# Mutating a minibinder against corticotropin-releasing factor-binding protein

The target is corticotropin-releasing factor-binding protein from an arachnid.

Target sequence: MLATQNITENVVQLNPKDCIFVKTEEGIYSLISEDESNLVCGLYLMASPTQLVEIEFLHFDVSCHKKGLLSVVDGWELMGQFFPSVEDHPIPRDARYHEFCGHLKPKKVFRMSQNVGLIEYRIPTIGQGFTVRIRFIDNPKRK

Starting binder: MSEEVELLAKLIVEQYGIPEKDAEELAERIMEILEENPDLSLEEEFEVRASVLDEYYESQGEEMTAEKKRRIKIKMPPVFYYMTLWRYAQQ

This is the structural model for those sequences.
Amino acid sequence: MLATQNITENVVQLNPKDCIFVKTEEGIYSLISEDESNLVCGLYLMASPTQLVEIEFLHFDVSCHKKGLLSVVDGWELMGQFFPSVEDHPIPRDARYHEFCGHLKPKKVFRMSQNVGLIEYRIPTIGQGFTVRIRFIDNPKRK
Amino acid sequence: MSEEVELLAKLIVEQYGIPEKDAEELAERIMEILEENPDLSLEEEFEVRASVLDEYYESQGEEMTAEKKRRIKIKMPPVFYYMTLWRYAQQ
């Protein structure tokens, strides 16, 4: 007998007013813009040191108008500094960023190269946003 | 001063430019709160650090608008990153 009723993922509604989110648990996270602000915000993801972060878009509506943009970042980044650093993890800057806007959902599953990932976004159109499934998978290089 | 408090103070100086003596006091206050509340999640610890920084700037006479609070939080991820990894390294 399959226990299908015991496997549910609740959607966590992110409050867009918080702007900066740190999440350390797997799940489905949804953000819907509530204002026309041009703030750059971020969903910072951290798994355990033995895991990798996977990001999959379930919904995406981020118009390119008004400089709307979403970046999937391999690792974390602030003002040109990467976490993990380039010394510890030699993924060049250009290879860490994947930028999207428009009506087409990014179709790939983004697997981070380490235990951190970032969704950086600017969504200045009310009612637009995204939904992502976050998984933490075992890092085959870390037993 | 403990190694953990010393690291946190250093990161506060680096990310916020707060004078070293003030950063040490903030680090001690943050660590006191975390020690008094051992059941906090990592996400709640992030918010504690941000709140203590909010209080500091308010005490310096700044009006804590939503934009200023955002600017405090946007600089906190590097602090959170290194403090969390340091903690994992102790286990």
């Amino acid at each position: 007998m399959l226990a299908t009723q015991n496997i549910t993922e609740n959607v966590v509604q992110l409050n867009p007013k918080d702007c900066i989110f740190v999440k350390t648990e797997e799940g489905i996270y949804s953000l819907i813009s509530e204002d026309e602000s041009n703030l750059v915000c971020g969903l910072y993801l951290m798994a355990s040191p033995t895991q990798l972060v996977e990001i999959e878009f379930l919904h995406f509506d981020v118009s390119c108008h008004k400089k709307g943009l979403l970046s999937v970042v391999d690792g974390w980044e602030l003002m040109g500094q990467f976490f993990p650093s380039v010394e510890d993890h030699p993924i060049p800057r250009d290879a860490r960023y994947h930028e999207f806007c428009g009506h087409l959902k990014p179709k790939k599953v983004f697997r981070m190269s380490q235990n951190v990932g970032l969704i950086e976004y600017r969504i200045p159109t009310i009612g637009q946003g995204f939904t992502v499934r976050i998984r933490f998978i075992d890092n085959p290089k870390r037993k | 001063m403990s190694e953990e408090v010393e690291l946190l103070a250093k990161l506060i100086v680096e990310q916020y430019g707060i004078p070293e003596k003030d950063a040490e006091e903030l680090a001690e206050r943050i660590m006191e709160i975390l020690e008094e509340n051992p059941d906090l999640s990592l996400e709640e610890e992030f918010e504690v650090r941000a709140s203590v920084l909010d209080e500091y700037y308010e005490s310096q006479g700044e009006e804590m608008t939503a934009e200023k609070k955002r600017r405090i939080k946007i600089k906190m991820p590097p602090v959170f990153y290194y403090m969390t990894l340091w903690r994992y390294a102790q286990q």

However plausible, all structures and binding effects here are computed predictions, not measurements.

## 1. R70K

The binder's Arg70, in helix 4, rests against the target's Cys19 and Leu39. Which is predicted to bind more tightly, the R70K mutant or the parent sequence (the best design so far)?

Prediction: Neither; they look equivalent. Lys70 keeps both contacts and also reaches the target's Lys17. One long, positive side chain can apparently stand in for another here. The parent sequence stays.

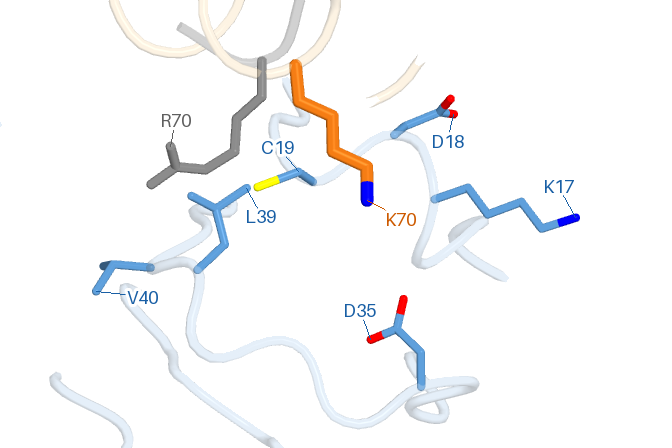
R70K near the target's Lys17, Cys19 and Leu39, with the old side chain gray, the new one orange and target residues blue. Here and below, any dashes link polar atoms that lie close in one sampled model; the text goes by what most predictions agree on, which may be fewer bonds.

## 2. E43W

Glu43, in binder helix 3, touches the target's Val22, forms a salt bridge with Lys23 and hydrogen-bonds to the backbone of Thr24. Does E43W make the modelled binder less sticky toward the target?

Prediction: Yes, far less sticky. No reliable binding arrangement emerges. Tryptophan is bulky and uncharged, so it probably crowds the site while giving up the polar interactions. Glu43 remains.

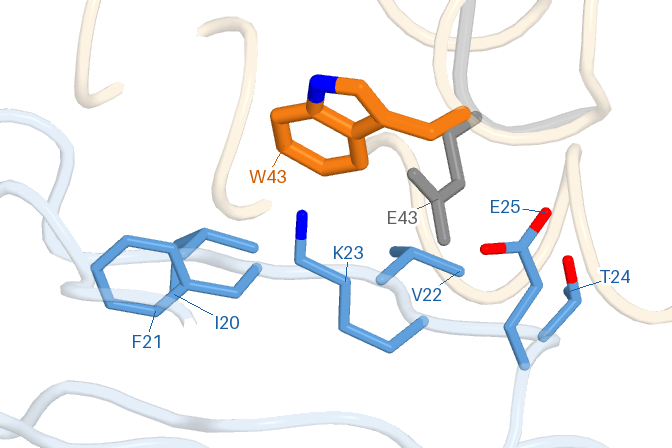
E43W beside the target's Val22, Lys23 and Thr24.

## 3. P77N

Pro77, in binder helix 4, lies against the target's Tyr44 and Trp76. Is predicted binding worse or better with P77N?

Prediction: Much worse. The mutant cannot be placed on the target with confidence. Proline's nonpolar ring likely suits these aromatic neighbours better than a polar amide does, and its rigidity may help shape the helix. Pro77 is retained.

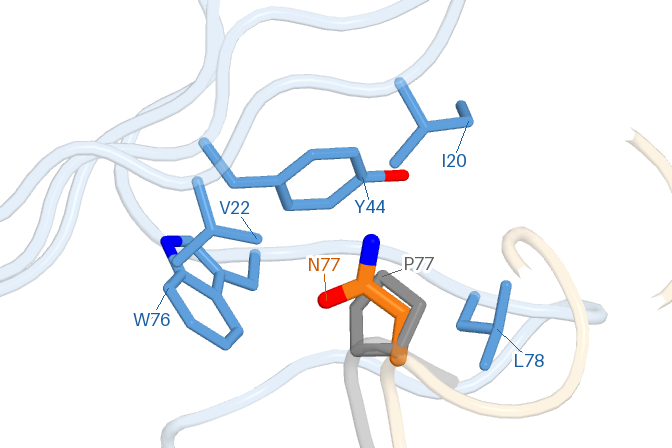
P77N with the target's Tyr44 and Trp76.

## 4. E67R

Glu67, in binder helix 4, has no consistent contact with the target. True or false: compared with the parent sequence, E67R changes predicted binding very little.

Prediction: False; binding deteriorates sharply, and the complex is left uncertain. The contacts do not explain this, although reversing a charge could upset interactions within the binder. The mutation is dropped.

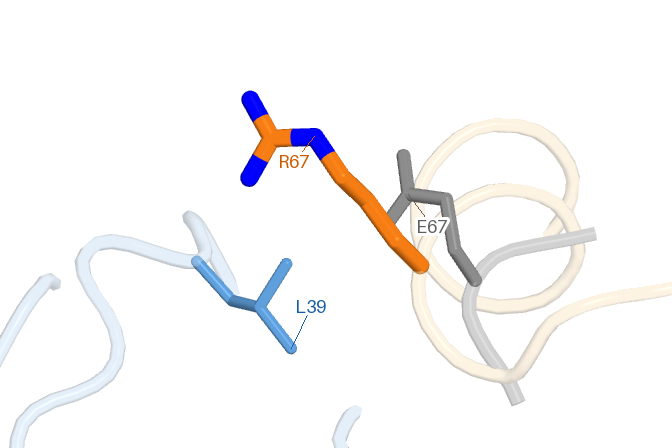
E67R, overlaid on the parent's pose, near the target's Leu39.

## 5. E43D

E43D shortens the binder's acidic residue that meets the target's Val22, Lys23 and Thr24. How does this mutant fare in the model against the parent sequence?

Prediction: It fares better. Asp43 loses the salt bridge and the Val22 contact, but still touches Lys23 and now hydrogen-bonds to both the backbone and side chain of Thr24. Elsewhere, binder Glu67 reaches target Leu39, Pro77 meets target Ile20, and Lys73 hydrogen-bonds to Ile20's backbone. The shorter acid may let the binder sit more snugly. This mutant becomes the parent sequence.

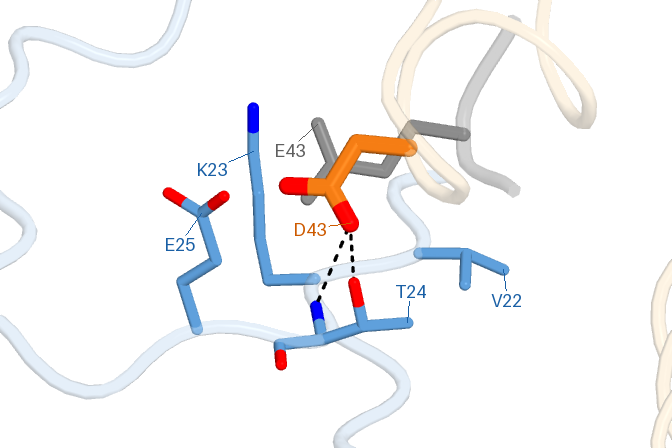
E43D alongside the target's Val22, Lys23 and Thr24.

## 6. E47R

The binder's Glu47, in helix 3, only grazes the target's Ile20. Which is expected to bind more tightly, the E47R mutant or the parent sequence?

Prediction: The parent sequence, by a wide margin. The mutant yields no trustworthy complex. So faint a contact hardly accounts for that, but a positive charge near the target's Lys23 may be unfavorable. Glu47 stays.

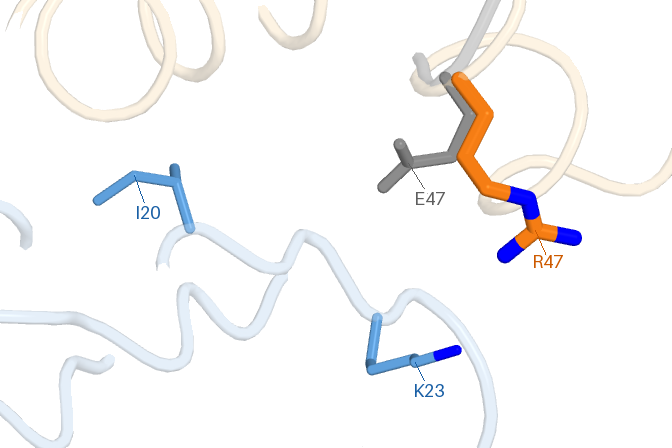
E47R, overlaid on the parent's pose, near the target's Ile20 and Lys23.

## 7. D43Q

The binder's Asp43 touches the target's Lys23 and hydrogen-bonds to Thr24. With D43Q, is the binder predicted to become less sticky?

Prediction: Yes, much less. Gln43 trades those interactions for a hydrogen bond to the backbone of target Val22. Binder Glu67, Arg70 and Lys73 also lose contacts, and binder Glu47 comes close to the like-charged target Asp18. Glutamine is about the size of the glutamate that served earlier, so the missing negative charge is the likely cause. Asp43 is kept.

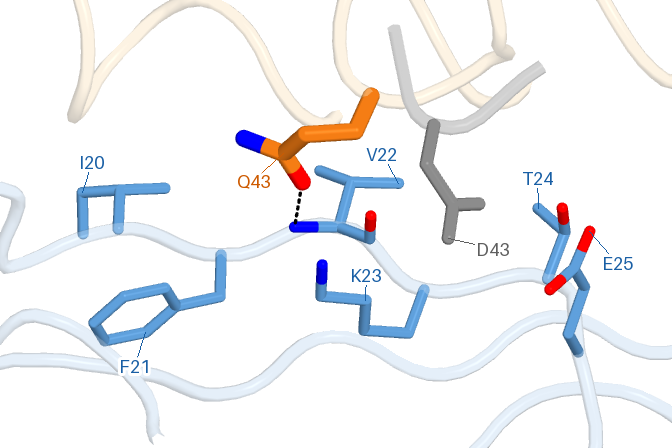
D43Q next to the target's Val22, Lys23 and Thr24.

## 8. D54F

Asp54, in binder helix 3, makes no lasting contact with the target. Is computed binding worse or better with D54F?

Prediction: Better. Phe54 makes no lasting contact either, so the effect is presumably indirect, perhaps through packing within the binder. Binder Arg70 now touches target Ile20, and Lys73 adds a hydrogen bond to the backbone of target Asp18. Binder Leu42 and Pro77 slip away from Thr24 and Ile20, respectively. D54F joins E43D in the parent sequence.

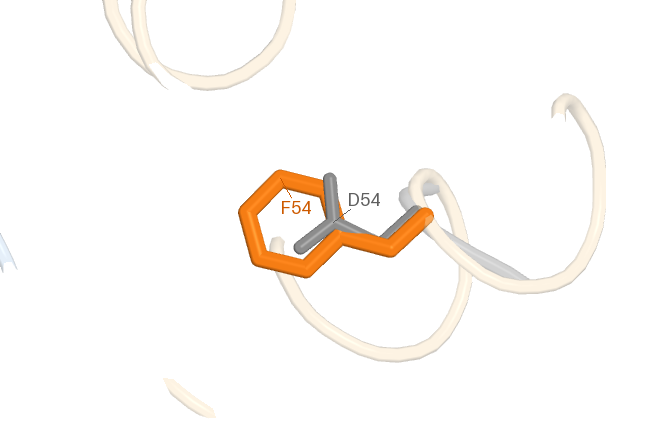
D54F, with no target residue close enough to be drawn.

## 9. K73T

Lys73, in binder helix 4, lies along the target's Ile20 and hydrogen-bonds to the backbones of Asp18 and Ile20. True or false: K73T makes little difference to predicted binding.

Prediction: False; binding falls steeply. Thr73 still touches Ile20 but forms neither hydrogen bond, and nearby binder Glu67 and Arg70 lose contacts too. Threonine is probably too short to replace lysine's amino group at the target backbone. The parent sequence is unchanged.

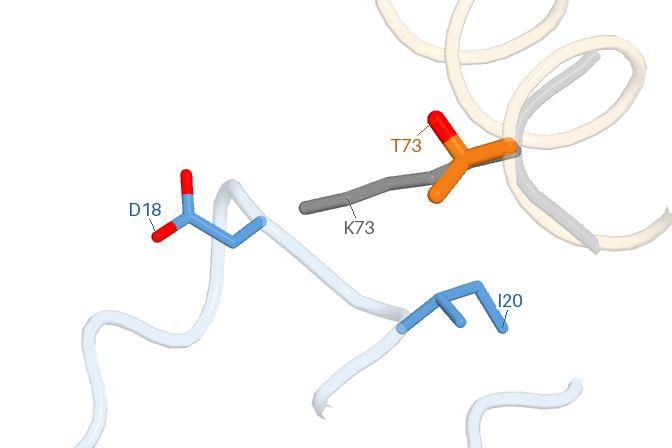
K73T facing the target's Asp18 and Ile20.

## 10. Y81R

Tyr81, in binder helix 4, nestles among the target's Met46, Trp76, Phe83 and Val116. How is the Y81R mutant expected to fare against the parent sequence?

Prediction: It fares far worse, with no dependable placement on the target. This hydrophobic patch likely needs a broad ring to cover it and offers little to offset a charge. Tyr81 remains.

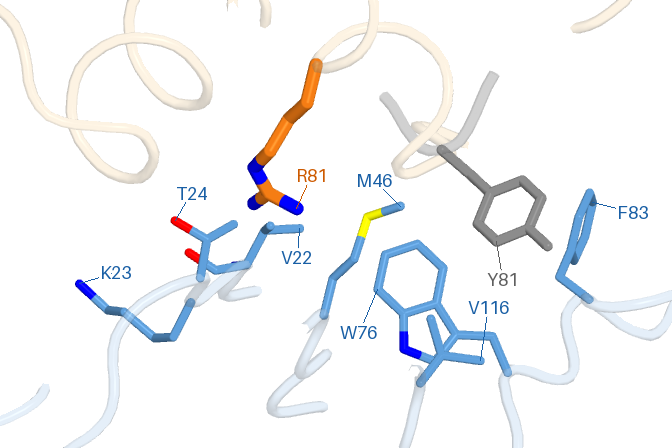
Y81R, overlaid on the parent's pose, among the target's Met46, Trp76, Phe83 and Val116.

## 11. F46Y

The binder's Phe46, in helix 3, presses against the target's Val22. Which binds more tightly in the model, the F46Y mutant or the parent sequence?

Prediction: The parent sequence, and by a lot. Tyr46 still meets Val22, while binder Leu42 regains target Thr24 and Asp43 forms a salt bridge with target Lys23. These contacts do not explain the loss. The added hydroxyl may be costly to bury in nonpolar surroundings. Phe46 stays.

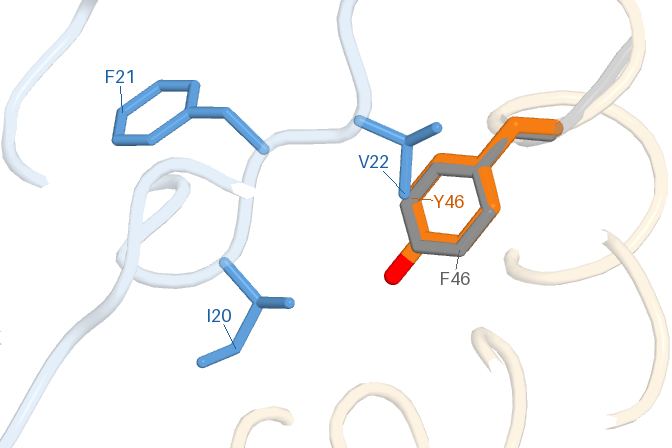
F46Y beside the target's Ile20, Phe21 and Val22.

## 12. Y88E

Tyr88, near the end of binder helix 4, leans on the target's Ser48 and Pro49. Is Y88E expected to make the binder less sticky?

Prediction: No, about equally sticky. Glu88 only brushes Pro49, which suggests that the ring's contact with this loop contributes little. The mutation is not carried forward.

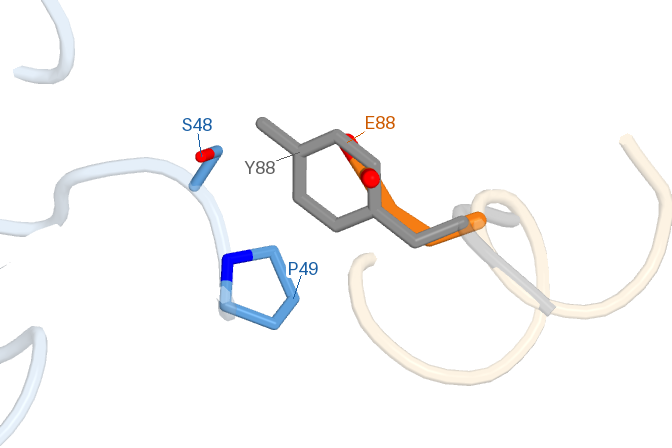
Y88E by the target's Ser48 and Pro49.

## 13. R70S

The binder's Arg70 now touches the target's Cys19, Ile20, Leu39 and Val40, and hydrogen-bonds to the Val40 backbone. Is predicted binding worse or better with R70S?

Prediction: Worse. Ser70 reaches only Cys19, and binder Lys73 loses its hydrogen bond to target Asp18. Since lysine was tolerated earlier, the site seems to favor length, and perhaps positive charge, more than arginine specifically. Arg70 is retained.

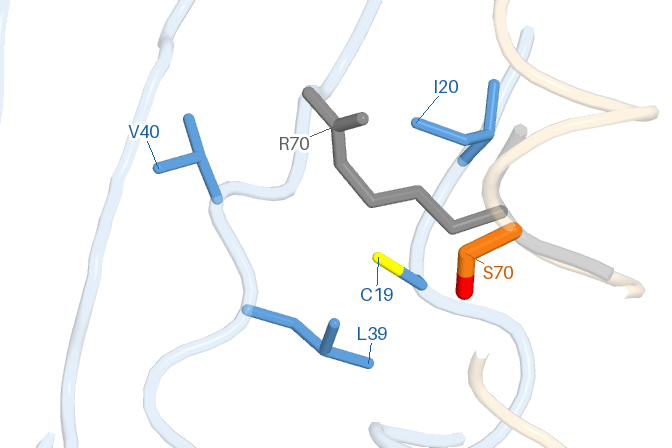
R70S with the target's Cys19, Ile20, Leu39 and Val40.

## 14. Q15Y

Gln15, in binder helix 1, just skims the target's Gln81. True or false: Q15Y leaves computed binding nearly as it is.

Prediction: False; binding improves. Tyr15 hydrogen-bonds to Gln81 and rests against target Phe83. Binder Leu42 and Phe80 regain contact with target Thr24 and Trp76, respectively, while Arg70 leaves Ile20. Tyrosine probably suits this spot because it offers both an aromatic ring and a polar group to a mixed surface. Q15Y is added to the parent sequence.

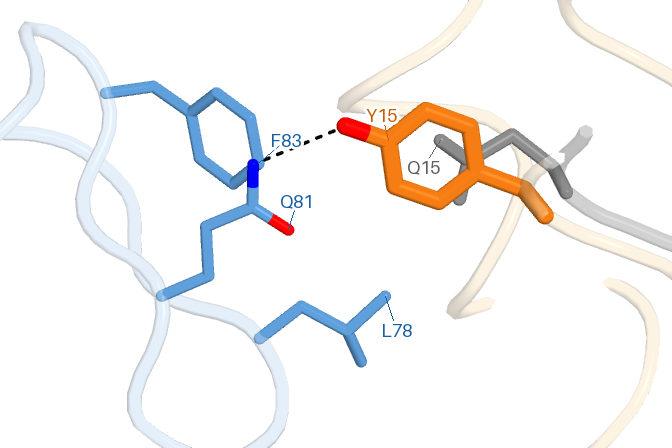
Q15Y near the target's Leu78, Gln81 and Phe83.

## 15. Y88F

The binder's Tyr88 now touches only the target's Pro49, and Y88F removes its hydroxyl. How does the modelled mutant fare against the parent sequence?

Prediction: It fares about equally. Phe88 keeps the Pro49 contact. With glutamate also tolerated, neither hydroxyl nor ring appears essential here. Tyr88 stays.

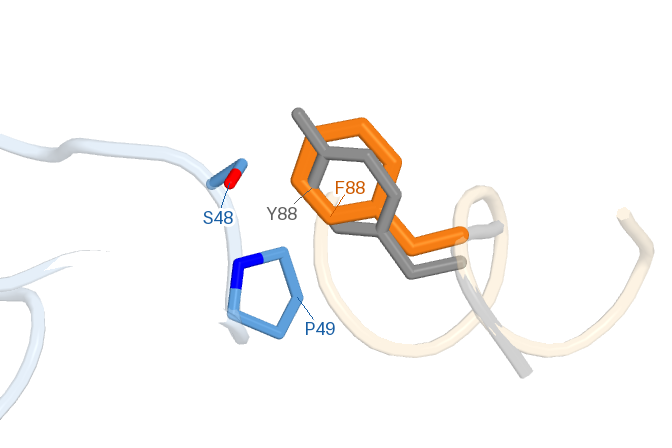
Y88F next to the target's Ser48 and Pro49.

## 16. Y81S

Y81S puts a small polar residue where the binder's Tyr81 covers the target's Met46, Trp76, Phe83 and Val116. Which is predicted to bind more tightly, mutant or parent sequence?

Prediction: The parent sequence, by far. The model finds no convincing complex for the mutant. Serine is uncharged yet does badly, as arginine did, which points to the lost aromatic ring as the shared problem. Tyr81 is kept.

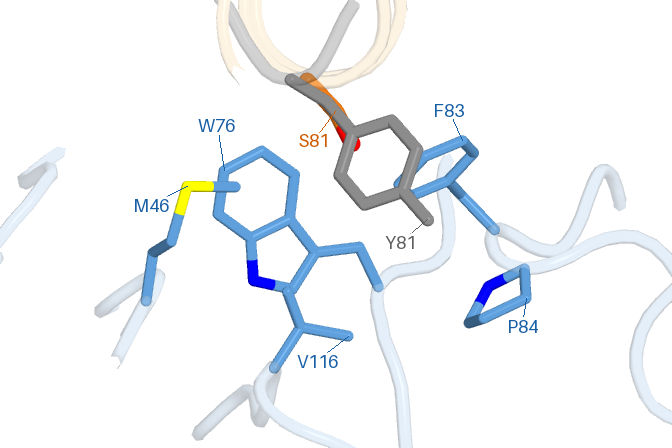
Y81S amid the target's Met46, Trp76, Phe83 and Val116.

## 17. K75R

Lys75, in binder helix 4, makes only glancing contact with the target's Leu78. Does K75R make the binder less sticky in the model?

Prediction: No, it is about as sticky as before. Arg75 merely grazes target Leu78 and Met79. Exchanging similar residues at the fringe of the interface apparently matters little, and the parent sequence stands.

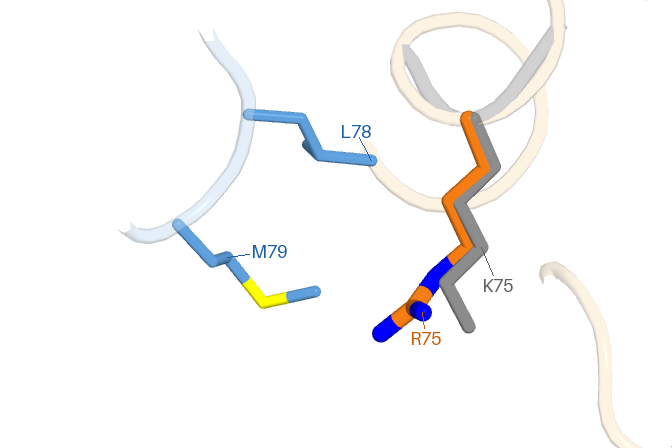
K75R close to the target's Leu78 and Met79.

## The resulting design

The best design is Q15Y/E43D/D54F. It is predicted to bind far better than the starting binder, and its interface is modelled with confidence.

Final sequence: MSEEVELLAKLIVEYYGIPEKDAEELAERIMEILEENPDLSLDEEFEVRASVLFEYYESQGEEMTAEKKRRIKIKMPPVFYYMTLWRYAQQ

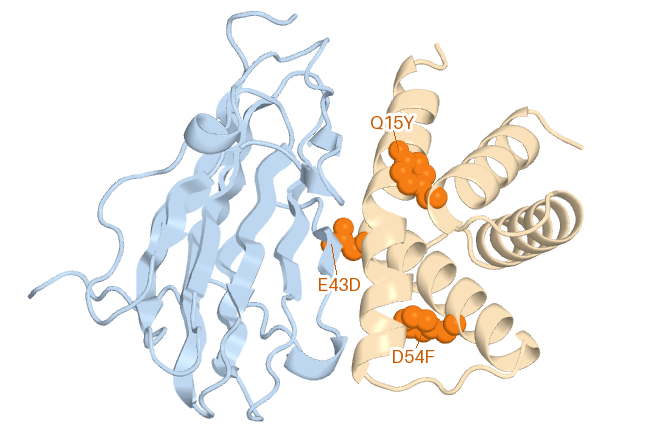
The whole final complex, with the target pale blue, the binder pale orange and the mutated side chains as orange spheres.

## What this target wants from a binder

The predictions favor nonpolar rings from helix 4 over the target's Tyr44, Met46, Trp76, Phe83 and Val116. Binder Pro77 and Tyr81 appear critical, and Pro78 and Phe80 share this surface, though neither was mutated. Tyrosine at binder position 15 extends the contact to the target's Gln81 and Phe83.

Along the target's Asp18 to Thr24 stretch, they favor a short acid at binder position 43 for hydrogen bonding to Thr24, phenylalanine at 46 against Val22, and lysine at 73 to reach the backbone. Position 70 suits a long, positive side chain near the target's Cys19 and Leu39. Phenylalanine at 54 seems to help indirectly, while 75 and 88 tolerate the substitutions tried.

The changes to avoid, by these predictions, are polar or charged replacements for the rings at 77 and 81, a neutral residue at 43, a hydroxyl on the ring at 46, and short side chains at 70 and 73. Glutamate-to-arginine swaps at 47 and 67 are also strongly disfavored, even though those residues had little or no contact with the target when mutated.